A nanobody against a bacterial four helix bundle protein

The nanobody covered the side of two neighbouring helices, and a loop leading into one of them, on a four helix bundle protein from the Bacteria candidate phyla. This surface mixes charged side chains with leucines, isoleucines and alanines. All structures here were computed, and every statement about binding is a prediction drawn from a modelled interface, with nothing measured.

Target sequence: MQNRQIKNLQMSRHPIHLRSYKFTLSVVELAKSIRVDTINRSLVSQMIRSGTSVSANLQEADAGISRKDFINKITISLKEARETIYWLTLLKDSNYIALDRWQAIVSEGDEIARILAQIKINSQRQAVK

Starting nanobody: QVQLQESGGGLVQAGGSLRLSCAASGSTISKYIVTWYRQAPGKQREWVATMWTLGITHYASSVEGRFTLSRDNAKNTVYLQMNSLKPEDTAVYYCNLGRYRDTYWGQGTQVTVSS

Backbone model:
């Protein structure tokens, strides 16, 4: 029981997992700073859904046994990161979030997307051997 | 009225280190998202790093691994520790405090990295 708890803690602290979770927290903090109105409510909701799904799909990827399942979950996580960047950019262009807040969170989201893309490529190449 | 003072800039040799400070008065700095920007002559202002109110930090790719944000609530100050400085880091560095629609800028502090 203690070994499983220690192992789970170490997995949750893996570089991309911790980084994606911190990204999710910054998305939530940004959402709290937005005054929600009838126009932007669905946009803010979509940003939160996609932003939180990045980390959630990464957790599911580690739970999978097959390489195909892992690649699939990484691909979904990557898609959610790119979608989050889209909603953030739409909210910025619609004057609902400040440019500096957009720059900070999108830079991190873009970096996470680059890392996930590389993980996907590496996993696909290993399947050839 | 919220005011902020950047400090810690100067001249340093490449590979050296500097620590910039963003000290706030008139309000508690932990209520604000703290962002550092820099602007080199003839270039657009560039985002460097952000500390969210919960203490989460994000960095531009050009500085990640070299620059570190920290916060000292007792001194009402956010620090930007800049290590392994390069000539490309030469710029005026600005601190920005943001909360909801409120934003406050400092006057900037010059960082010059000689080769």
């Amino acid at each position: 029981m203690q070994n499983r708890q220690i192992k789970n803690l170490q997995m949750s602290r893996h570089p991309i997992h911790l980084r994606s979770y911190k990204f999710t927290l910054s998305v939530v903090e940004l959402a709290k700073s937005i005054r929600v109105d009838t126009i932007n409510r669905s946009l803010v909701s979509q940003m939160i859904r996609s932003g939180t799904s990045v980390s959630a799909n990464l957790q599911e990827a580690d739970a999978g046994i097959s390489r195909k399942d892992f690649i699939n979950k990484i691909t979904i996580s990557l898609k959610e990161a790119r979608e989050t960047i889209y909603w953030l950019t739409l909210l910025k262009d619609s004057n609902y979030i400040a440019l500096d807040r957009w720059q900070a969170i999108v830079s991190e989201g873009d970096e996470i997307a680059r890392i996930l893309a590389q993980i996907k490529i590496n996993s696909q190449r290993q399947a050839v051997k | 009225q919220v005011q902020l003072q950047e400090s810690g800039g100067g001249l340093v040799q490449a590979g050296g280190s500097l620590r910039l400070s963003c000290a706030a008065s008139g309000s508690t700095i932990s209520k604000y998202i703290v962002t550092w920007y820099r602007q080199a002559p003839g270039k657009q202002r560039e985002w460097v790093a952000t500390m969210w109110t919960l203490g989460i930090t994000h960095y531009a790719s050009s500085v990640e691994g070299r620059f570190t944000l920290s916060r000292d609530n007792a001194k009402n100050t956010v620090y930007l520790q800049m290590n392994s400085l390069k000539p490309e880091d030469t710029a005026v560095y600005y601190c920005n405090l943001g909360r909801y629609r409120d934003t406050y800028w400092g006057q900037g502090t010059q960082v010059t990295v000689s080769s």

Numbering runs sequentially along each chain, without an antibody scheme. Each round altered the parent, meaning the best design up to that point.

Round one combined Thr53→Val and Leu54→Ser in CDR2 with Tyr100→Gly in CDR3. Thr53 had hydrogen-bonded to target Glu29, Leu54 had grazed that glutamate, and Tyr100 had rested against target Ser33. Predicted affinity rose, and this design became the parent. Val53 gave up the side-chain bond to Glu29 but kept a backbone one, while Ser54 added both kinds. Gly100 exchanged the Ser33 contact for a backbone bond to target Arg101. A hydroxyl plausibly suits a carboxylate better than leucine does, but the credit cannot be divided among the three changes.

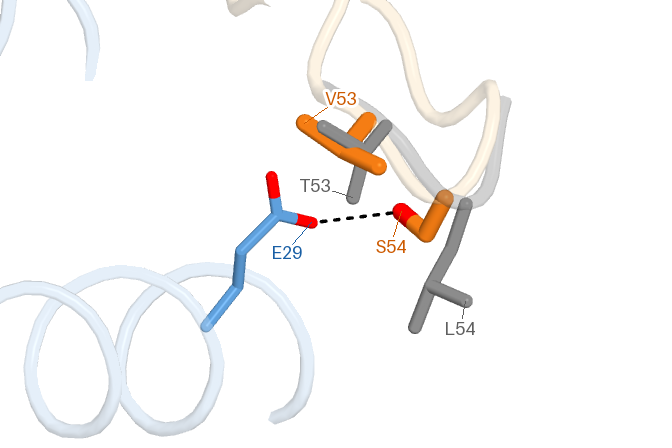
Thr53→Val and Leu54→Ser beside target Glu29, with old side chains gray, new ones orange and target residues blue. Only one of the repeated predictions is pictured each time, with dashes for its possible hydrogen bonds; the text counts only contacts that most of the models share.

Round two brought Ile33→His in CDR1, His58→Lys in CDR2 and Gly100→Trp in CDR3. Ile33 had leaned on target Arg101, Gly100 had bonded to it, and His58 had bonded to target Ser26 while touching Glu108. The modelled interaction got much weaker, and the parent stayed. No reliable pose emerged, so none of the three can be singled out.

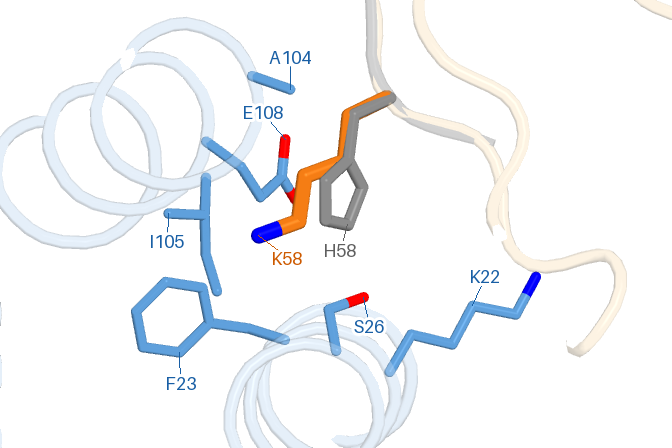
His58→Lys overlaid on the parent's pose, near target Lys22, Ser26 and Glu108.

Round three tried Ser54→Asp alone, at the serine that bonded to target Glu29 through both backbone and side chain. Predicted affinity fell sharply, and the serine was kept. The complex could not be modelled with confidence, but the likely trouble was replacing a hydrogen-bond donor with a negative charge next to another carboxylate.

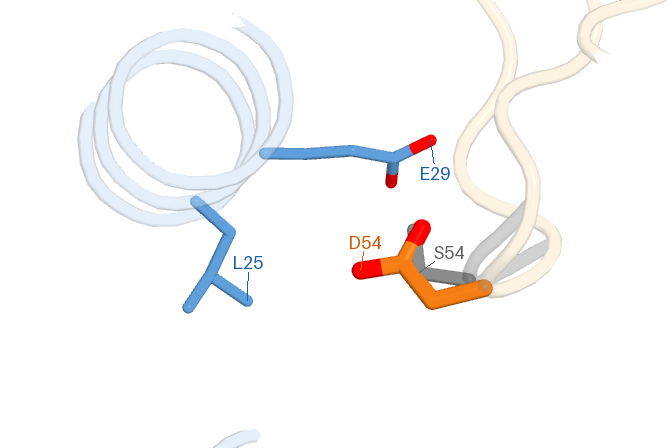
Ser54→Asp overlaid on the parent's pose, with target Leu25 and Glu29.

In round four, Ile56→Val shortened a CDR2 side chain lying against target Lys22 and Leu25. The predicted effect was neutral, and the parent kept its isoleucine. Valine reached the same two residues, suggesting that the extra carbon mattered little.

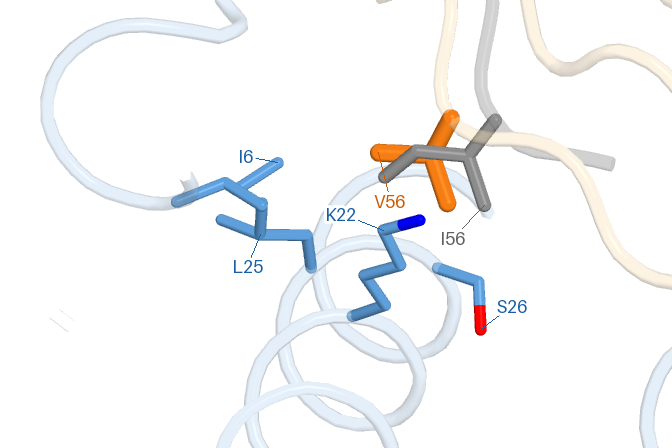
Ile56→Val with target Lys22, Leu25 and Ser26.

Round five made Gly98→Leu in CDR3, where the glycine had only brushed target Arg101. The predicted effect was strongly negative, and the change was dropped. There was no dependable pose to inspect. The loop may need glycine's backbone freedom, or may lack room for a side chain here.

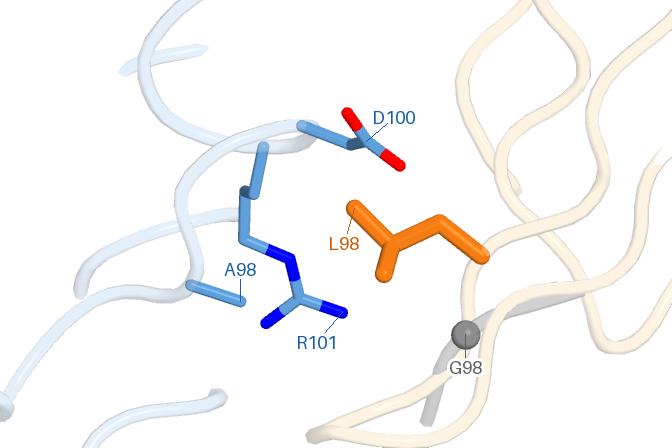
Gly98→Leu near target Ala98, Asp100 and Arg101.

Round six tested His58→Thr, replacing the CDR2 ring that bonded to target Ser26 and lay against Glu108. The modelled interaction got stronger, and the threonine was carried forward. Thr58 itself made only glancing contact with target Lys22, but the interface around it changed. Binder Trp47 now reached Glu108, and binder Thr57 and Arg45 gained backbone bonds to target Lys22 and Gln103, respectively. Binder Thr50 eased off target Ala104, and binder Glu64 lost its salt bridge to target Arg19. The smaller side chain probably let its neighbours settle more favorably against the helices.

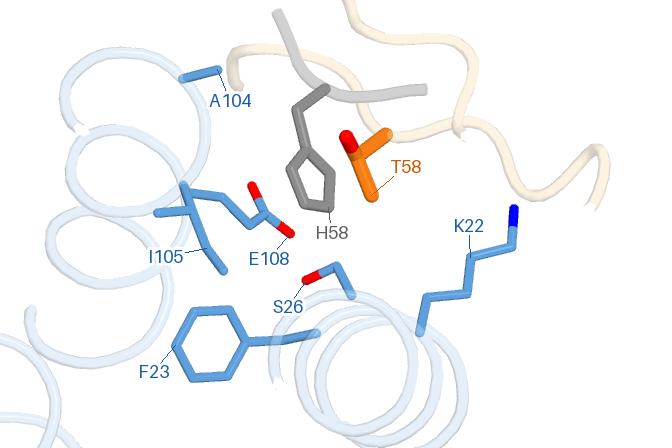
His58→Thr among target Lys22, Ser26, Ala104 and Glu108.

Round seven introduced Asn96→His at the base of CDR3, where the asparagine touched and hydrogen-bonded to target Asp100. Predicted affinity fell steeply, leaving the parent in place. The variant had no trustworthy pose. Histidine can also donate a hydrogen bond, so its size or geometry may have been the obstacle.

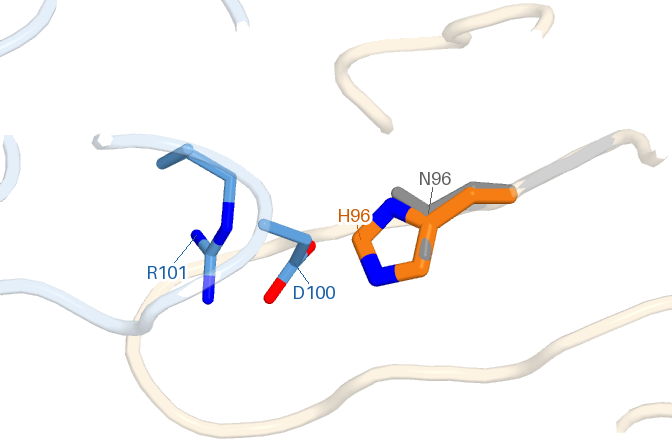
Asn96→His overlaid on the parent's pose, beside target Asp100 and Arg101.

Round eight made Thr103→His in CDR3, at another hydrogen-bond partner of target Asp100. The modelled interaction became far weaker, and the threonine stayed. His103 lost that bond and only skimmed target Arg101, and the nanobody shifted. Binder Tyr37 traded its bond to the Asp100 backbone for one to the side chain, and both it and binder Arg45 let go of target Gln103. New contacts from binder Ile33 to target Glu29 and from binder Thr35 to target Arg101 did not compensate. A ring seemed to fit poorly where a short hydroxyl side chain had served.

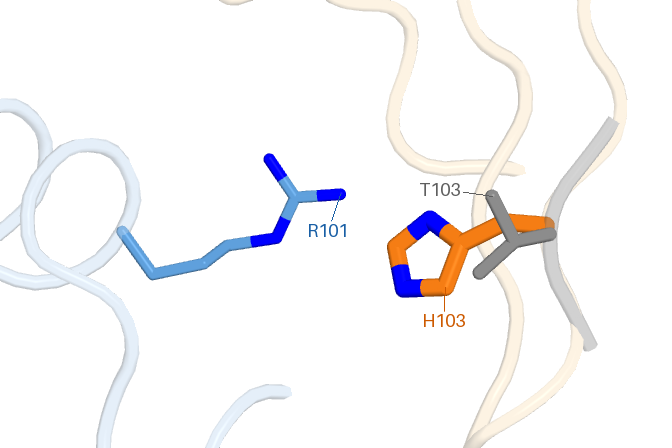
Thr103→His near target Arg101, with the parent overlaid on the variant's pose.

Round nine joined Ser54→Asn in CDR2 with Gly98→Ala and Arg101→Tyr in CDR3. Ser54 had bonded to target Glu29, Gly98 had grazed target Arg101, and the binder's own Arg101 had bonded to the backbone of target Asn95. The predicted effect was heavily negative, and none was retained. No convincing pose was found. Positions 54 and 98 had each proved sensitive before, so the result says little about the tyrosine.

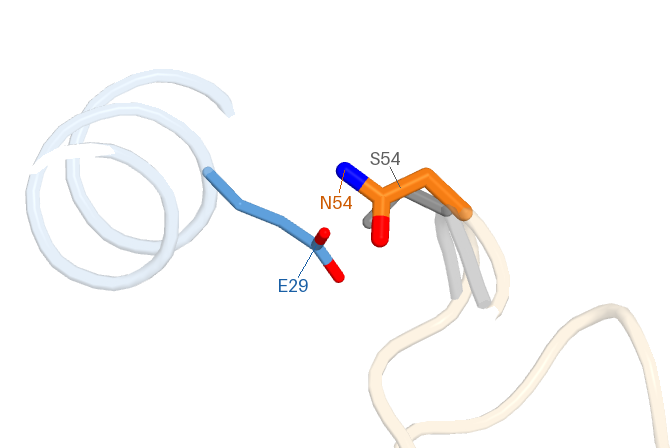
Ser54→Asn overlaid on the parent's pose, next to target Glu29.

In round ten, Arg99→Ser replaced a CDR3 residue in marginal contact with target Arg101. Predicted affinity was essentially unchanged, and the parent stood. Serine was just as peripheral, although binder Thr103 picked up a bond to target Arg101. Neither length nor charge appeared to count for much at position 99.

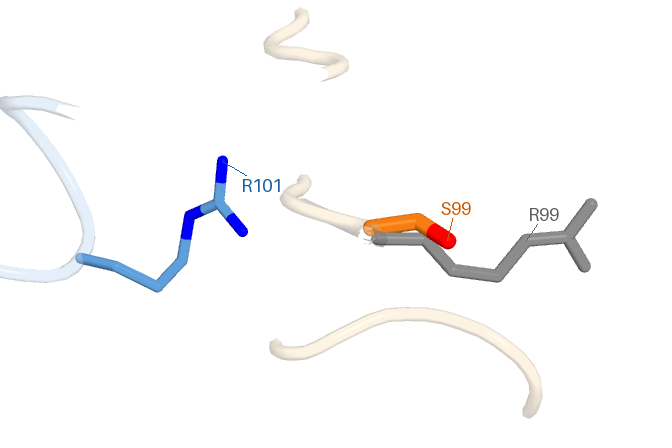
Arg99→Ser near target Arg101.

Round eleven tried Ile33→Tyr, at the CDR1 residue resting on target Arg101. The modelled interaction weakened greatly, so isoleucine remained. The model could not place this variant reliably. Tyrosine often stacks well with arginine, but this site may favor a compact aliphatic group over a ring, which would also fit the earlier variant carrying histidine here.

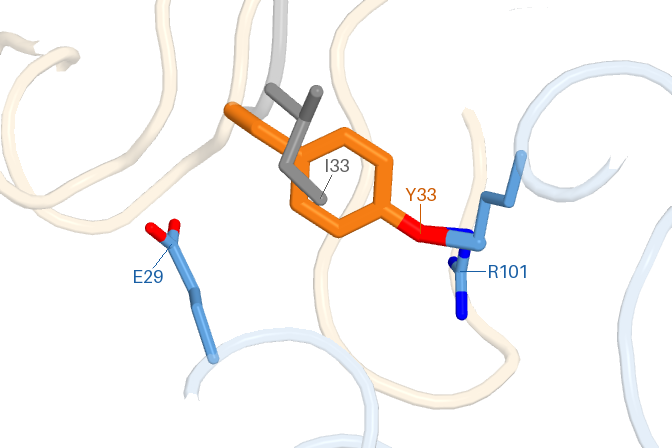
Ile33→Tyr with target Glu29 and Arg101.

Round twelve combined Trp52→Tyr and Ser54→Arg in CDR2 with Arg101→Lys in CDR3. The tryptophan had lain across target Ser26, Glu29 and Ile105, the serine had bonded to Glu29, and the arginine to the backbone of target Asn95. Predicted affinity fell a long way, and all three were discarded. With no credible pose, the cause remained open, though offering Glu29 a positive charge was evidently not enough in this combination.

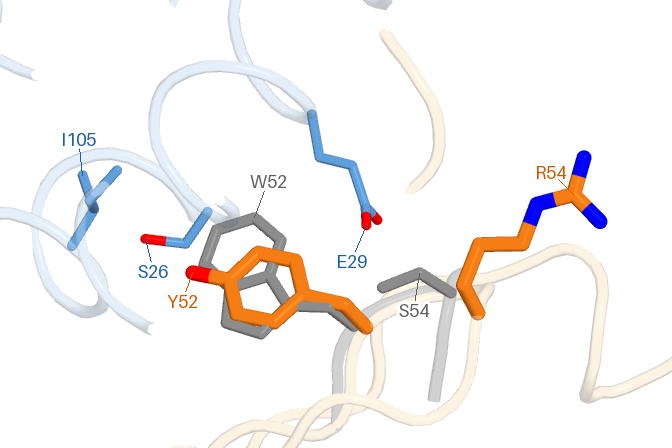
Trp52→Tyr and Ser54→Arg overlaid on the parent's pose, with target Ser26, Glu29 and Ile105.

Round thirteen made Arg101→Leu by itself, at the binder's link to the backbone of target Asn95. The predicted effect was positive, and this variant became the parent. Leucine gave up that bond and nestled against Ile97 and Ala98 in the target's loop, while binder Thr103 gained a bond to target Arg101. Covering this nonpolar patch was probably worth more than an exposed hydrogen bond. The earlier tyrosine and lysine came with other changes and offer no clean comparison.

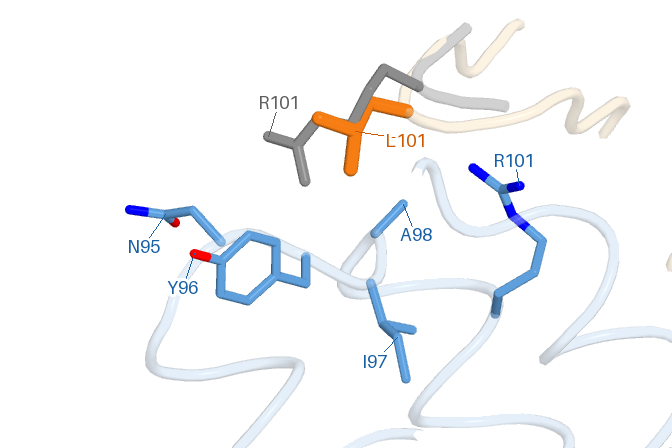
Binder Arg101→Leu beside the target loop from Asn95 to Ala98 and target Arg101.

In round fourteen, Trp52→Gly removed the CDR2 side chain spanning target Ser26, Glu29, Leu30 and Ile105. The modelled interaction got very much weaker, and the tryptophan was kept. No well-defined pose remained. The indole had bridged the two helices, and losing it presumably emptied a central part of the interface.

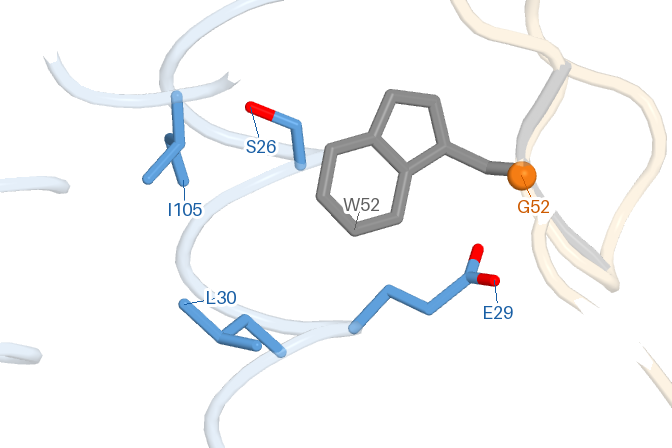
Trp52→Gly overlaid on the parent's pose, with target Ser26, Glu29, Leu30 and Ile105.

Round fifteen tested Thr50→Phe in CDR2, where threonine made light contact with target Ala104. Predicted affinity fell markedly, and the parent was retained. The nanobody moved, placing Phe50 against target Ile16 and Ile119, outside the original site. Binder Tyr37 lost its Asp100 backbone bond, and both it and binder Arg45 parted from target Gln103. The ring was probably too large for the space over Ala104.

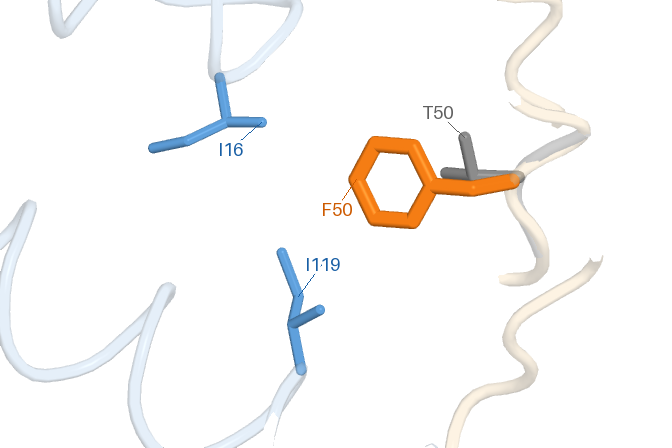
Thr50→Phe near target Ile16 and Ile119, with the parent overlaid on the variant's pose.

The best design overall came from round thirteen and carried Thr53→Val, Leu54→Ser, His58→Thr, Tyr100→Gly and Arg101→Leu. Its interface was modelled with confidence, and its predicted affinity was far above that of the starting nanobody.

Final nanobody: QVQLQESGGGLVQAGGSLRLSCAASGSTISKYIVTWYRQAPGKQREWVATMWVSGITTYASSVEGRFTLSRDNAKNTVYLQMNSLKPEDTAVYYCNLGRGLDTYWGQGTQVTVSS

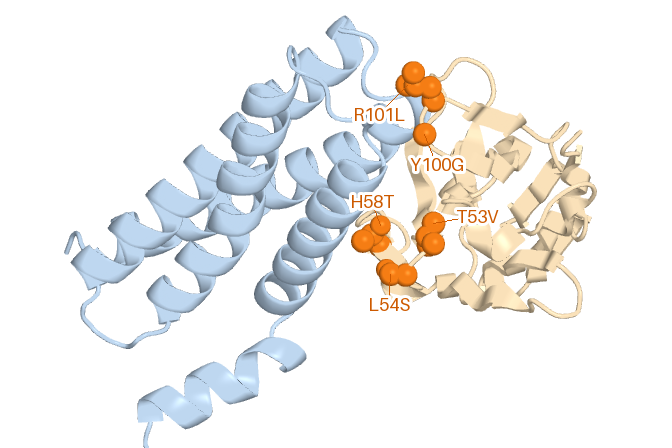
The whole final complex, with the target pale blue, the binder pale orange and side chains that differ from the start as orange spheres.

On this target, the predictions favor a large aromatic, binder Trp52, bridging the helices at target Leu30 and Ile105, with framework Trp47 lying over target Ala104, Ser107 and Glu108. Aliphatic side chains suit the flanks: binder Ile33 on target Arg101, Leu101 on target Ile97 and Ala98, and isoleucine or valine at 56 on target Lys22 and Leu25. The target's carboxylates appear to prefer small, neutral hydrogen-bond donors, with binder Ser54 serving Glu29 and binder Asn96 and Thr103 serving Asp100. Framework Tyr37 and Arg45 add contacts around target Asp100 and Gln103.

The predictions also favor keeping the binder compact at its close approaches, with threonine at 50 and 58 and glycine at 98, while position 99 accepts arginine or serine. Glycine at 100 belongs to the best design but was never tested alone. The models argue against a negative charge facing target Glu29, against removing the Trp52 side chain, and against added bulk at binder positions 33, 50, 96, 98 and 103.